# Design review: a nanobody against nucleoside 2-deoxyribosyltransferase

The starting design was a 119-residue nanobody modelled against a proline-rich loop and the adjoining helix of nucleoside 2-deoxyribosyltransferase. All structures and outcomes here were computed, not measured. Residues are numbered sequentially along each chain, without an antibody numbering scheme.

Target: MKITIVGNMSFLEKFREAKEFLEKQGHKIIVPEKDPMPEPIPPSVKKKAMEKFNENLKKSDAILVMNYTKDEKENHIGANTLMEMGMAFIIQKKIFVLNPSPEFCKDELEAIEVQFLDGDLSRIK

Starting nanobody: QWQLVESGGGLVQAGGSLRLSCTASGFTRPPDFMGWYRQTAGNEREWVAFIDLGGNTEYADSVKGRFTISRDNAKNTVYLQMNSLKPEDTAVYYCAAVFIHGRSVRIYWGQGTPVTVSS

The two are predicted to dock like this:
Amino acid sequence: MKITIVGNMSFLEKFREAKEFLEKQGHKIIVPEKDPMPEPIPPSVKKKAMEKFNENLKKSDAILVMNYTKDEKENHIGANTLMEMGMAFIIQKKIFVLNPSPEFCKDELEAIEVQFLDGDLSRIK
Amino acid sequence: QWQLVESGGGLVQAGGSLRLSCTASGFTRPPDFMGWYRQTAGNEREWVAFIDLGGNTEYADSVKGRFTISRDNAKNTVYLQMNSLKPEDTAVYYCAAVFIHGRSVRIYWGQGTPVTVSS
Repeated sequence: MKITIVGNMSFLEKFREAKEFLEKQGHKIIVPEKDPMPEPIPPSVKKKAMEKFNENLKKSDAILVMNYTKDEKENHIGANTLMEMGMAFIIQKKIFVLNPSPEFCKDELEAIEVQFLDGDLSRIK
Repeated sequence: QWQLVESGGGLVQAGGSLRLSCTASGFTRPPDFMGWYRQTAGNEREWVAFIDLGGNTEYADSVKGRFTISRDNAKNTVYLQMNSLKPEDTAVYYCAAVFIHGRSVRIYWGQGTPVTVSS
């Protein structure tokens, strides 16, 4: 499968490790590049970045949400990642979530029927 | 290698006008956006005006109606026409070239052009 990884960019090294593992399983993995983010950016630039994400998502079979604990928030999913899960849902892409859902968005993740991996990347077939 | 060549700026009296220009060269493709940030001493940079490849513009509220950004795509050059300048417009103005790679946003900076508006 062609899989786009999403999640907090502070975990970029973990995304790269997952890419290495999953590509040995025969998948194709897109890892987002980390760039320095300057001061607040114009809303139009953020909109264009979201549009570009959607274009790349149309070329993928699935997204992989790599939700790690950050700043005492267990298995955190940030606002941008949650929006990207919604985009994947509406265009009917598979949504894998590595770790259990954080409490605040549990209802949303159940409603869109994400596939939980319980920390095990080998469960992606 | 890539360059952002800025020109314009300087000292002007309140109510006056200045025109900044910035030319991008040496990039592998045209920037998705070009525009301007500005910075005063002790403060964070703030975005001022931006234009995309299609000519769509966006302005910070503090400059709407006074500043106009334009772009010559053939030359990869942007211009900032600054009219009705106020002392609070005094800052170092930085040209910015913005590249979008999926979700990632990469910004390349010019060296900055000082603008001083005297009362």

The binder's framework lay along the loop, with Y37, W47 and W109 meeting the target between P38 and P43. In CDR2, F50 rested on target P42 and E58 hydrogen-bonded to target S44. F33 of CDR1 covered target S44, V45 and K48, and I100 of CDR3 sat further along that helix. Also in CDR3, R103 reached target F53 and E84, while S104 hydrogen-bonded to the backbone of target E33. This design was the first baseline, the best so far on which each step was built and judged.

## The helix face

Step 1 tested F33N/F50N on the target: a probable large impairment. The two binder rings had covered target P42, S44, V45 and K48, and the mutant could not be placed reliably. Small polar amides presumably made poor substitutes on that surface, though the pair did not separate the two positions.

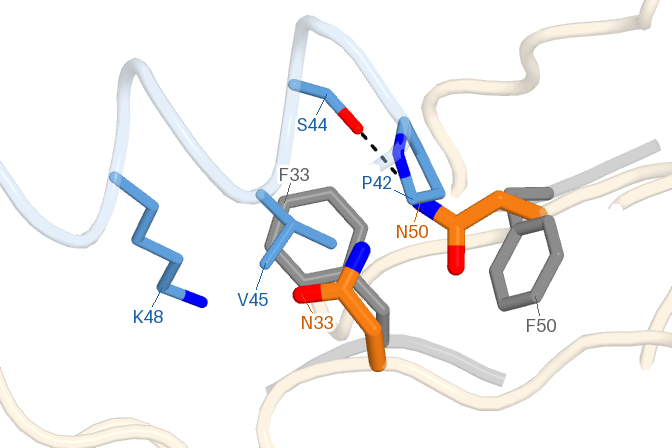
F33N/F50N beside target P42, S44, V45 and K48, with old side chains in gray, new ones in orange and target residues in blue. The close-ups each come from a single predicted structure, whose polar contacts are dashed; the discussion ignores those that don't recur across predictions.

Carrying F33I alone in step 2, the binder was predicted to attach far less firmly. Again no trustworthy pose emerged. Isoleucine is hydrophobic too, so the patch at target S44, V45 and K48 appeared to need the shape of phenylalanine as well as its nonpolar character.

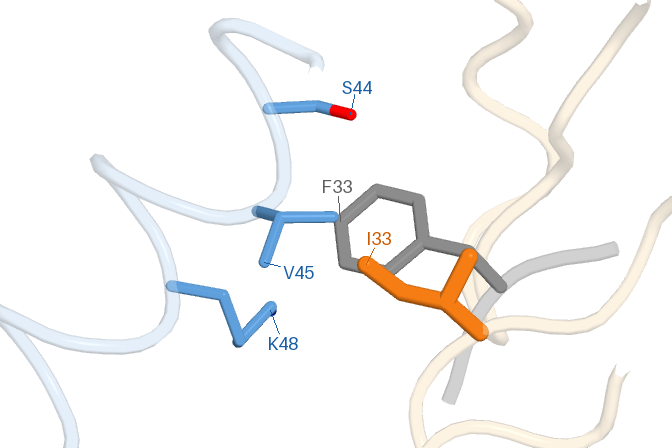
F33I beside target S44, V45 and K48.

After I100Q in step 3, the computed affinity was lower. The isoleucine had lain against target K48, A49 and K52, whereas glutamine left the pose uncertain. Lysines have long hydrocarbon stems, which together with alanine probably favored a nonpolar partner despite the charges nearby.

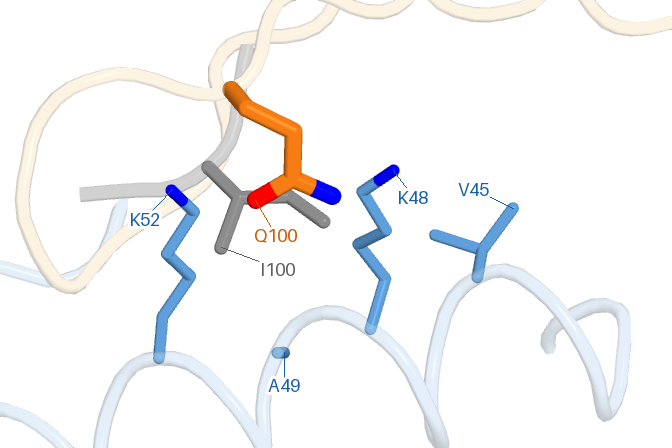
I100Q among target V45, K48, A49 and K52.

## The loop from target E33 to P42

As for V98A in step 4, the model bound about as well as the baseline. Valine had only grazed target V45, while alanine met target M37. Binder Y37 and F50 also gained contact with M37, and Y37 hydrogen-bonded to the backbone of target P38. The repacking brought no net benefit, and the mutation was not kept.

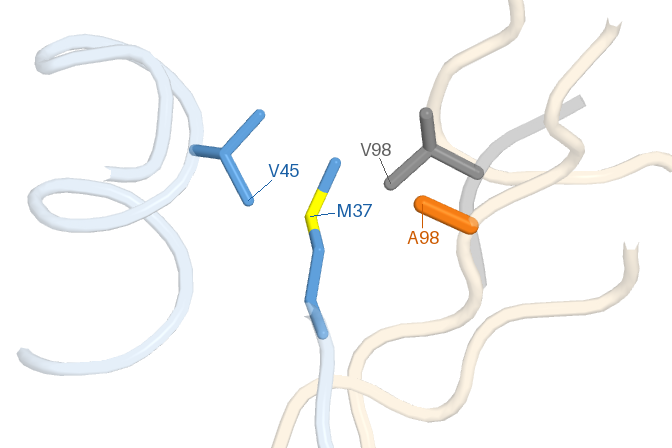
V98A near target M37 and V45.

Applied to the baseline in step 5, F50V/S104R was predicted to be binding-neutral. Valine still touched target P42, and arginine replaced serine's hydrogen bond to the target E33 backbone with a salt bridge to its side chain. Binder R106 gained a salt bridge to target D35, while binder W47 lost target I41. Gains and losses may have cancelled.

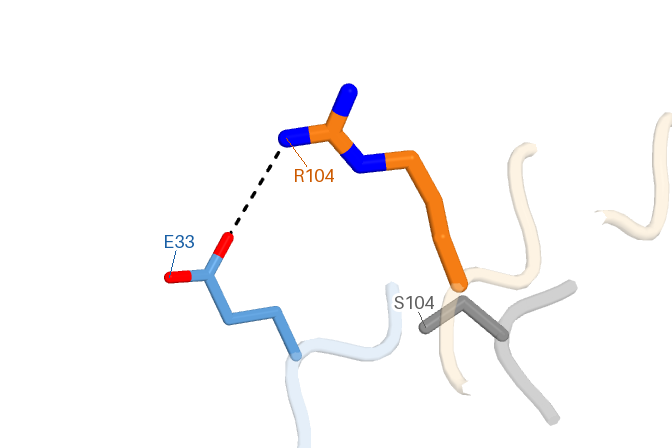
S104R beside target E33, with the old binder laid onto the new pose.

Step 6 tested S104H on the target: probably a wash. Histidine kept the hydrogen bond to the target E33 backbone and added packing there, and binder R106 again paired with target D35. These extra contacts did not yield a better design, so the starting sequence remained the baseline.

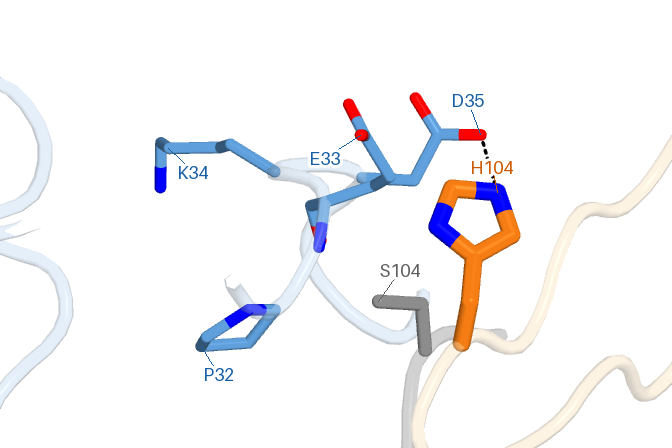
S104H alongside target P32, E33, K34 and D35.

Carrying F99L/S104T in step 7, the binder was expected to attach more firmly, and this became the baseline. Position 99 had no steady target contact before or after. Threonine lay against target E33 in place of serine's hydrogen bond, and its neighbors R103 and V105 formed backbone-to-backbone hydrogen bonds with E33. Binder R45 replaced I107 against target P38, while binder R103 and V105 lost their packing against target E84 and V45, respectively. A beta-branched threonine may have encouraged an extended, strand-like CDR3, but neither mutation was tested alone.

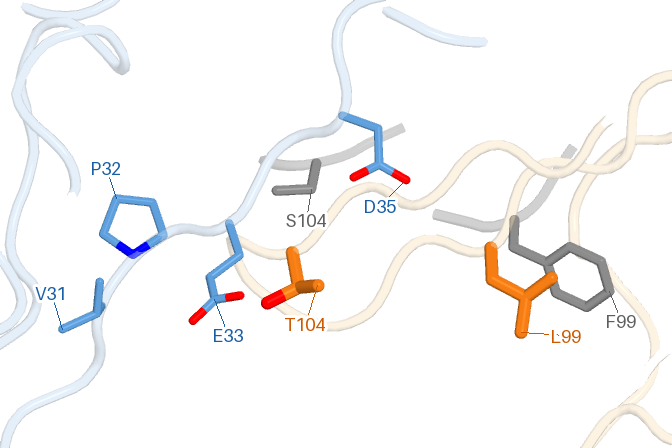
F99L/S104T with target V31, P32, E33 and D35.

## Along the helix from target P43 to N56

After F33W/E58D in step 8, the predicted affinity was far lower. Binder E58 had touched target P42 and P43 and hydrogen-bonded to both the backbone and side chain of S44, which binder F33 also covered. The mutant gave no dependable pose. Tryptophan may have been too bulky, aspartate too short, or both.

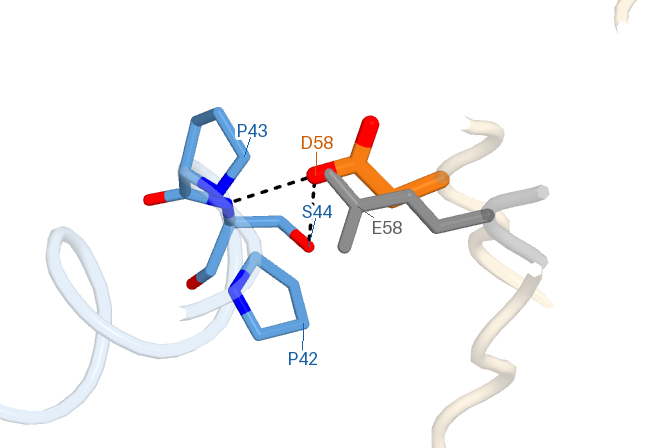
E58D beside target P42, P43 and S44.

With G102L in step 9, the modelled binder held the target much as the baseline did. Glycine had only brushed the helix, whereas leucine reached target I30 and N56. Target K52 gained a salt bridge to binder D32 but also came near the like charge of binder R29, and some packing on target P38 and P42 disappeared. These changes plausibly offset one another, and glycine stayed.

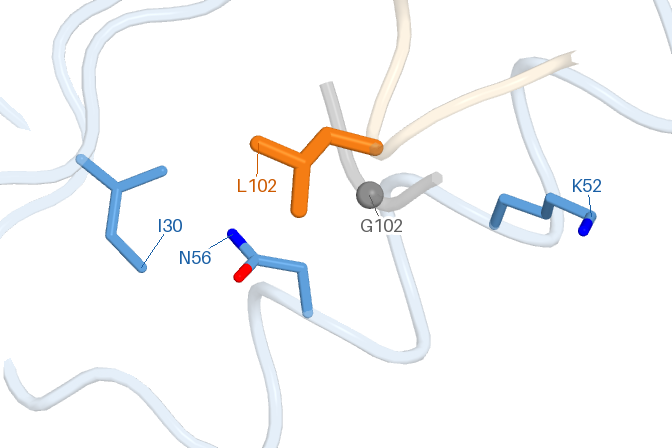
G102L near target I30, K52 and N56.

## CDR3 against target P32 to D35, and the edge of CDR2

Applied to the baseline in step 10, G55D/V105I strongly favored predicted binding and was carried forward. The contacts did not explain the gain. Binder position 55 had no steady contact either way, and isoleucine kept valine's backbone hydrogen bonds to target E33 and D35 and its packing on K34. Binder I100 even lost target A49. Neither mutation could be credited separately.

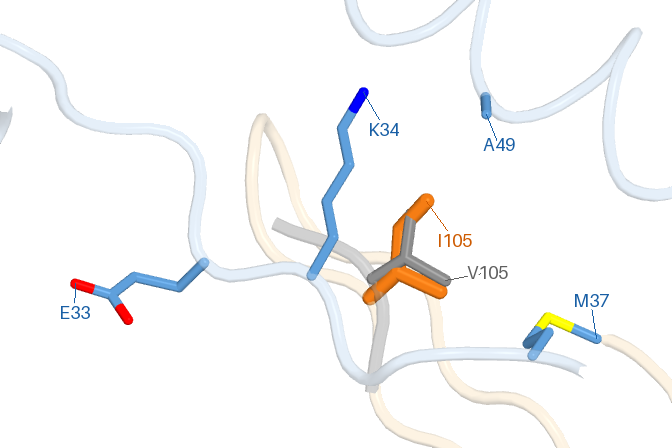
V105I with target E33, K34, M37 and A49.

Step 11 tested R103Y/I105R on the target: a probable impairment. In the baseline, binder R103 lay against target T4, I30, P32, F53 and N56. Tyrosine kept that packing and exchanged a hydrogen bond to target I5 for bonds to T4, N56 and L57. Binder R105 kept its backbone bonds and added target M37, but binder I107 lost its hydrogen bond and packing with target D35. That loss may have outweighed the additions, and either mutation could have caused it.

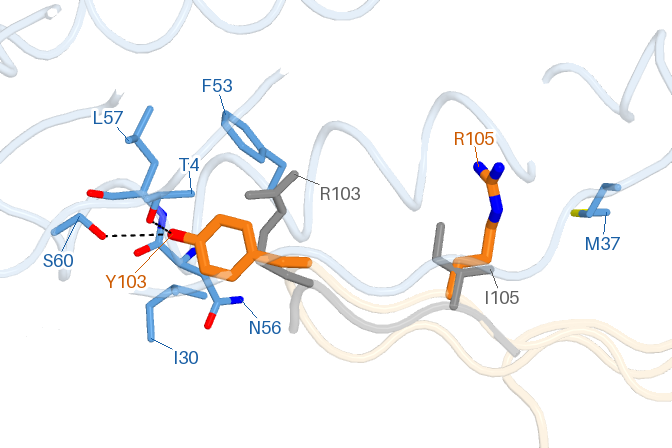
R103Y/I105R among target T4, I30, M37, F53, N56 and L57.

Carrying R103T in step 12, the binder was predicted to attach more firmly, making this the new baseline. Threonine gave up target T4, I5 and I30 but retained P32, F53, N56 and the backbone pairing with E33. It also removed a positive charge from beside target K34, and binder I100 regained target A49. Relief of repulsion was a plausible cause, as was threonine's preference for an extended backbone.

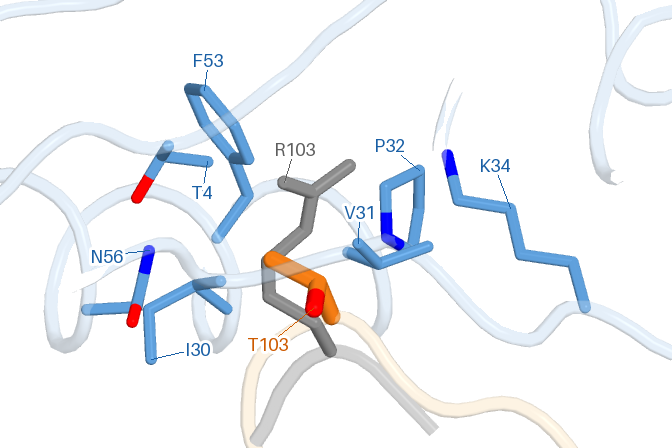
R103T among target T4, I30, P32, K34, F53 and N56.

After G54D/T103R in step 13, the computed affinity was lower. Binder position 54 made no steady contact in either form, and arginine resumed its earlier contacts, including the approach to target K34. Since this reversed step 12, the arginine was the likely cause, and the effect of G54D remained unknown.

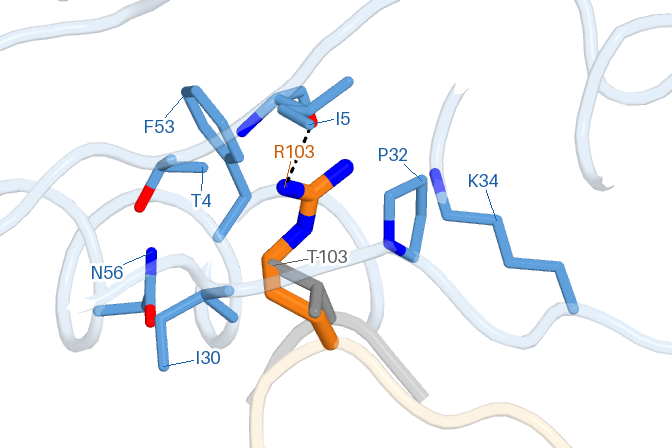
T103R among target T4, I5, I30, P32, K34, F53 and N56.

With T103N/R106Y in step 14, the model bound far more loosely. Asparagine touched target F53 and hydrogen-bonded to N56, but lost P32. Tyrosine rested on target P36, giving up arginine's salt bridge to D35 and hydrogen bond to the E33 backbone. Binder positions 103 and 105 both lost their backbone pairing with E33, suggesting that CDR3 had slipped along the loop.

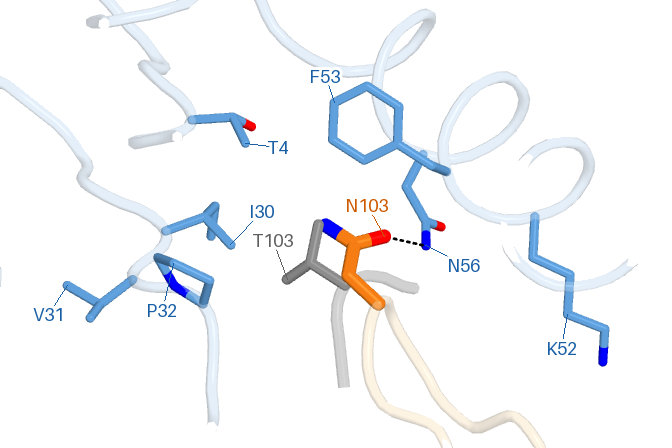
T103N near target P32, K52, F53 and N56.

Applied to the baseline in step 15, R106N strongly disfavored predicted binding. Asparagine only skimmed target P36 and lost both of arginine's interactions. Binder T103 and I105, though unchanged, again lost their backbone bonds to target E33. R106 therefore seemed to anchor the whole segment, and its removal could have accounted for step 14 without any harm from T103N.

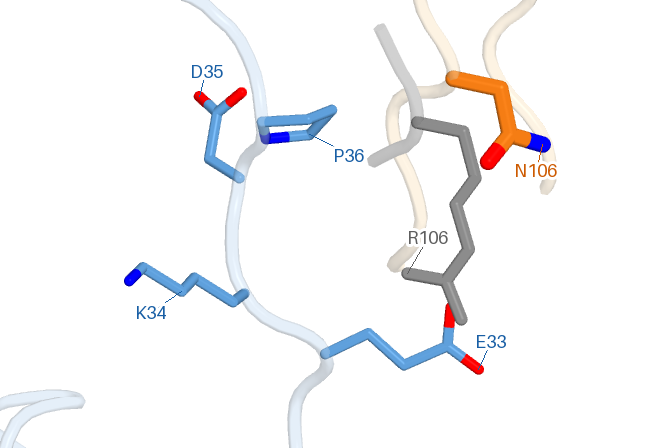
R106N alongside target E33, K34, D35 and P36.

## The whole interface

The best design came from step 12. It carried G55D/F99L/R103T/S104T/V105I and was predicted to bind far better than the start, with a confidently modelled interface.

Final nanobody: QWQLVESGGGLVQAGGSLRLSCTASGFTRPPDFMGWYRQTAGNEREWVAFIDLGDNTEYADSVKGRFTISRDNAKNTVYLQMNSLKPEDTAVYYCAAVLIHGTTIRIYWGQGTPVTVSS

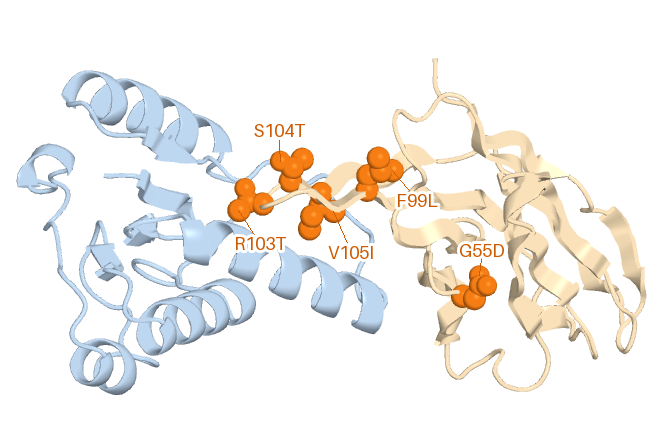
The final complex, with the target in pale blue, the binder in pale orange and side chains changed from the start as orange spheres.

On the target's helix, the predictions favored a binder with phenylalanine at 33 and a nonpolar side chain at 100, accompanied by E58 hydrogen-bonding to target S44. Binder Y37, R45, W47, F50 and W109 covered the proline-rich loop. Of those five, only F50 was varied, and valine was tolerated there alongside S104R.

In CDR3, the predictions favored backbone pairing with target E33 and D35, supported by beta-branched T103, T104, I105 and I107 and by an arginine at 106 that bridged to D35. Binder D55 and L99 arrived in successful pairs, but their own contributions were unresolved. The changes to avoid, on this evidence, were reshaping the ring at 33, making 100 polar, returning a positive charge to 103 beside target K34, and removing R106. Added side-chain contacts alone were a poor guide to predicted binding.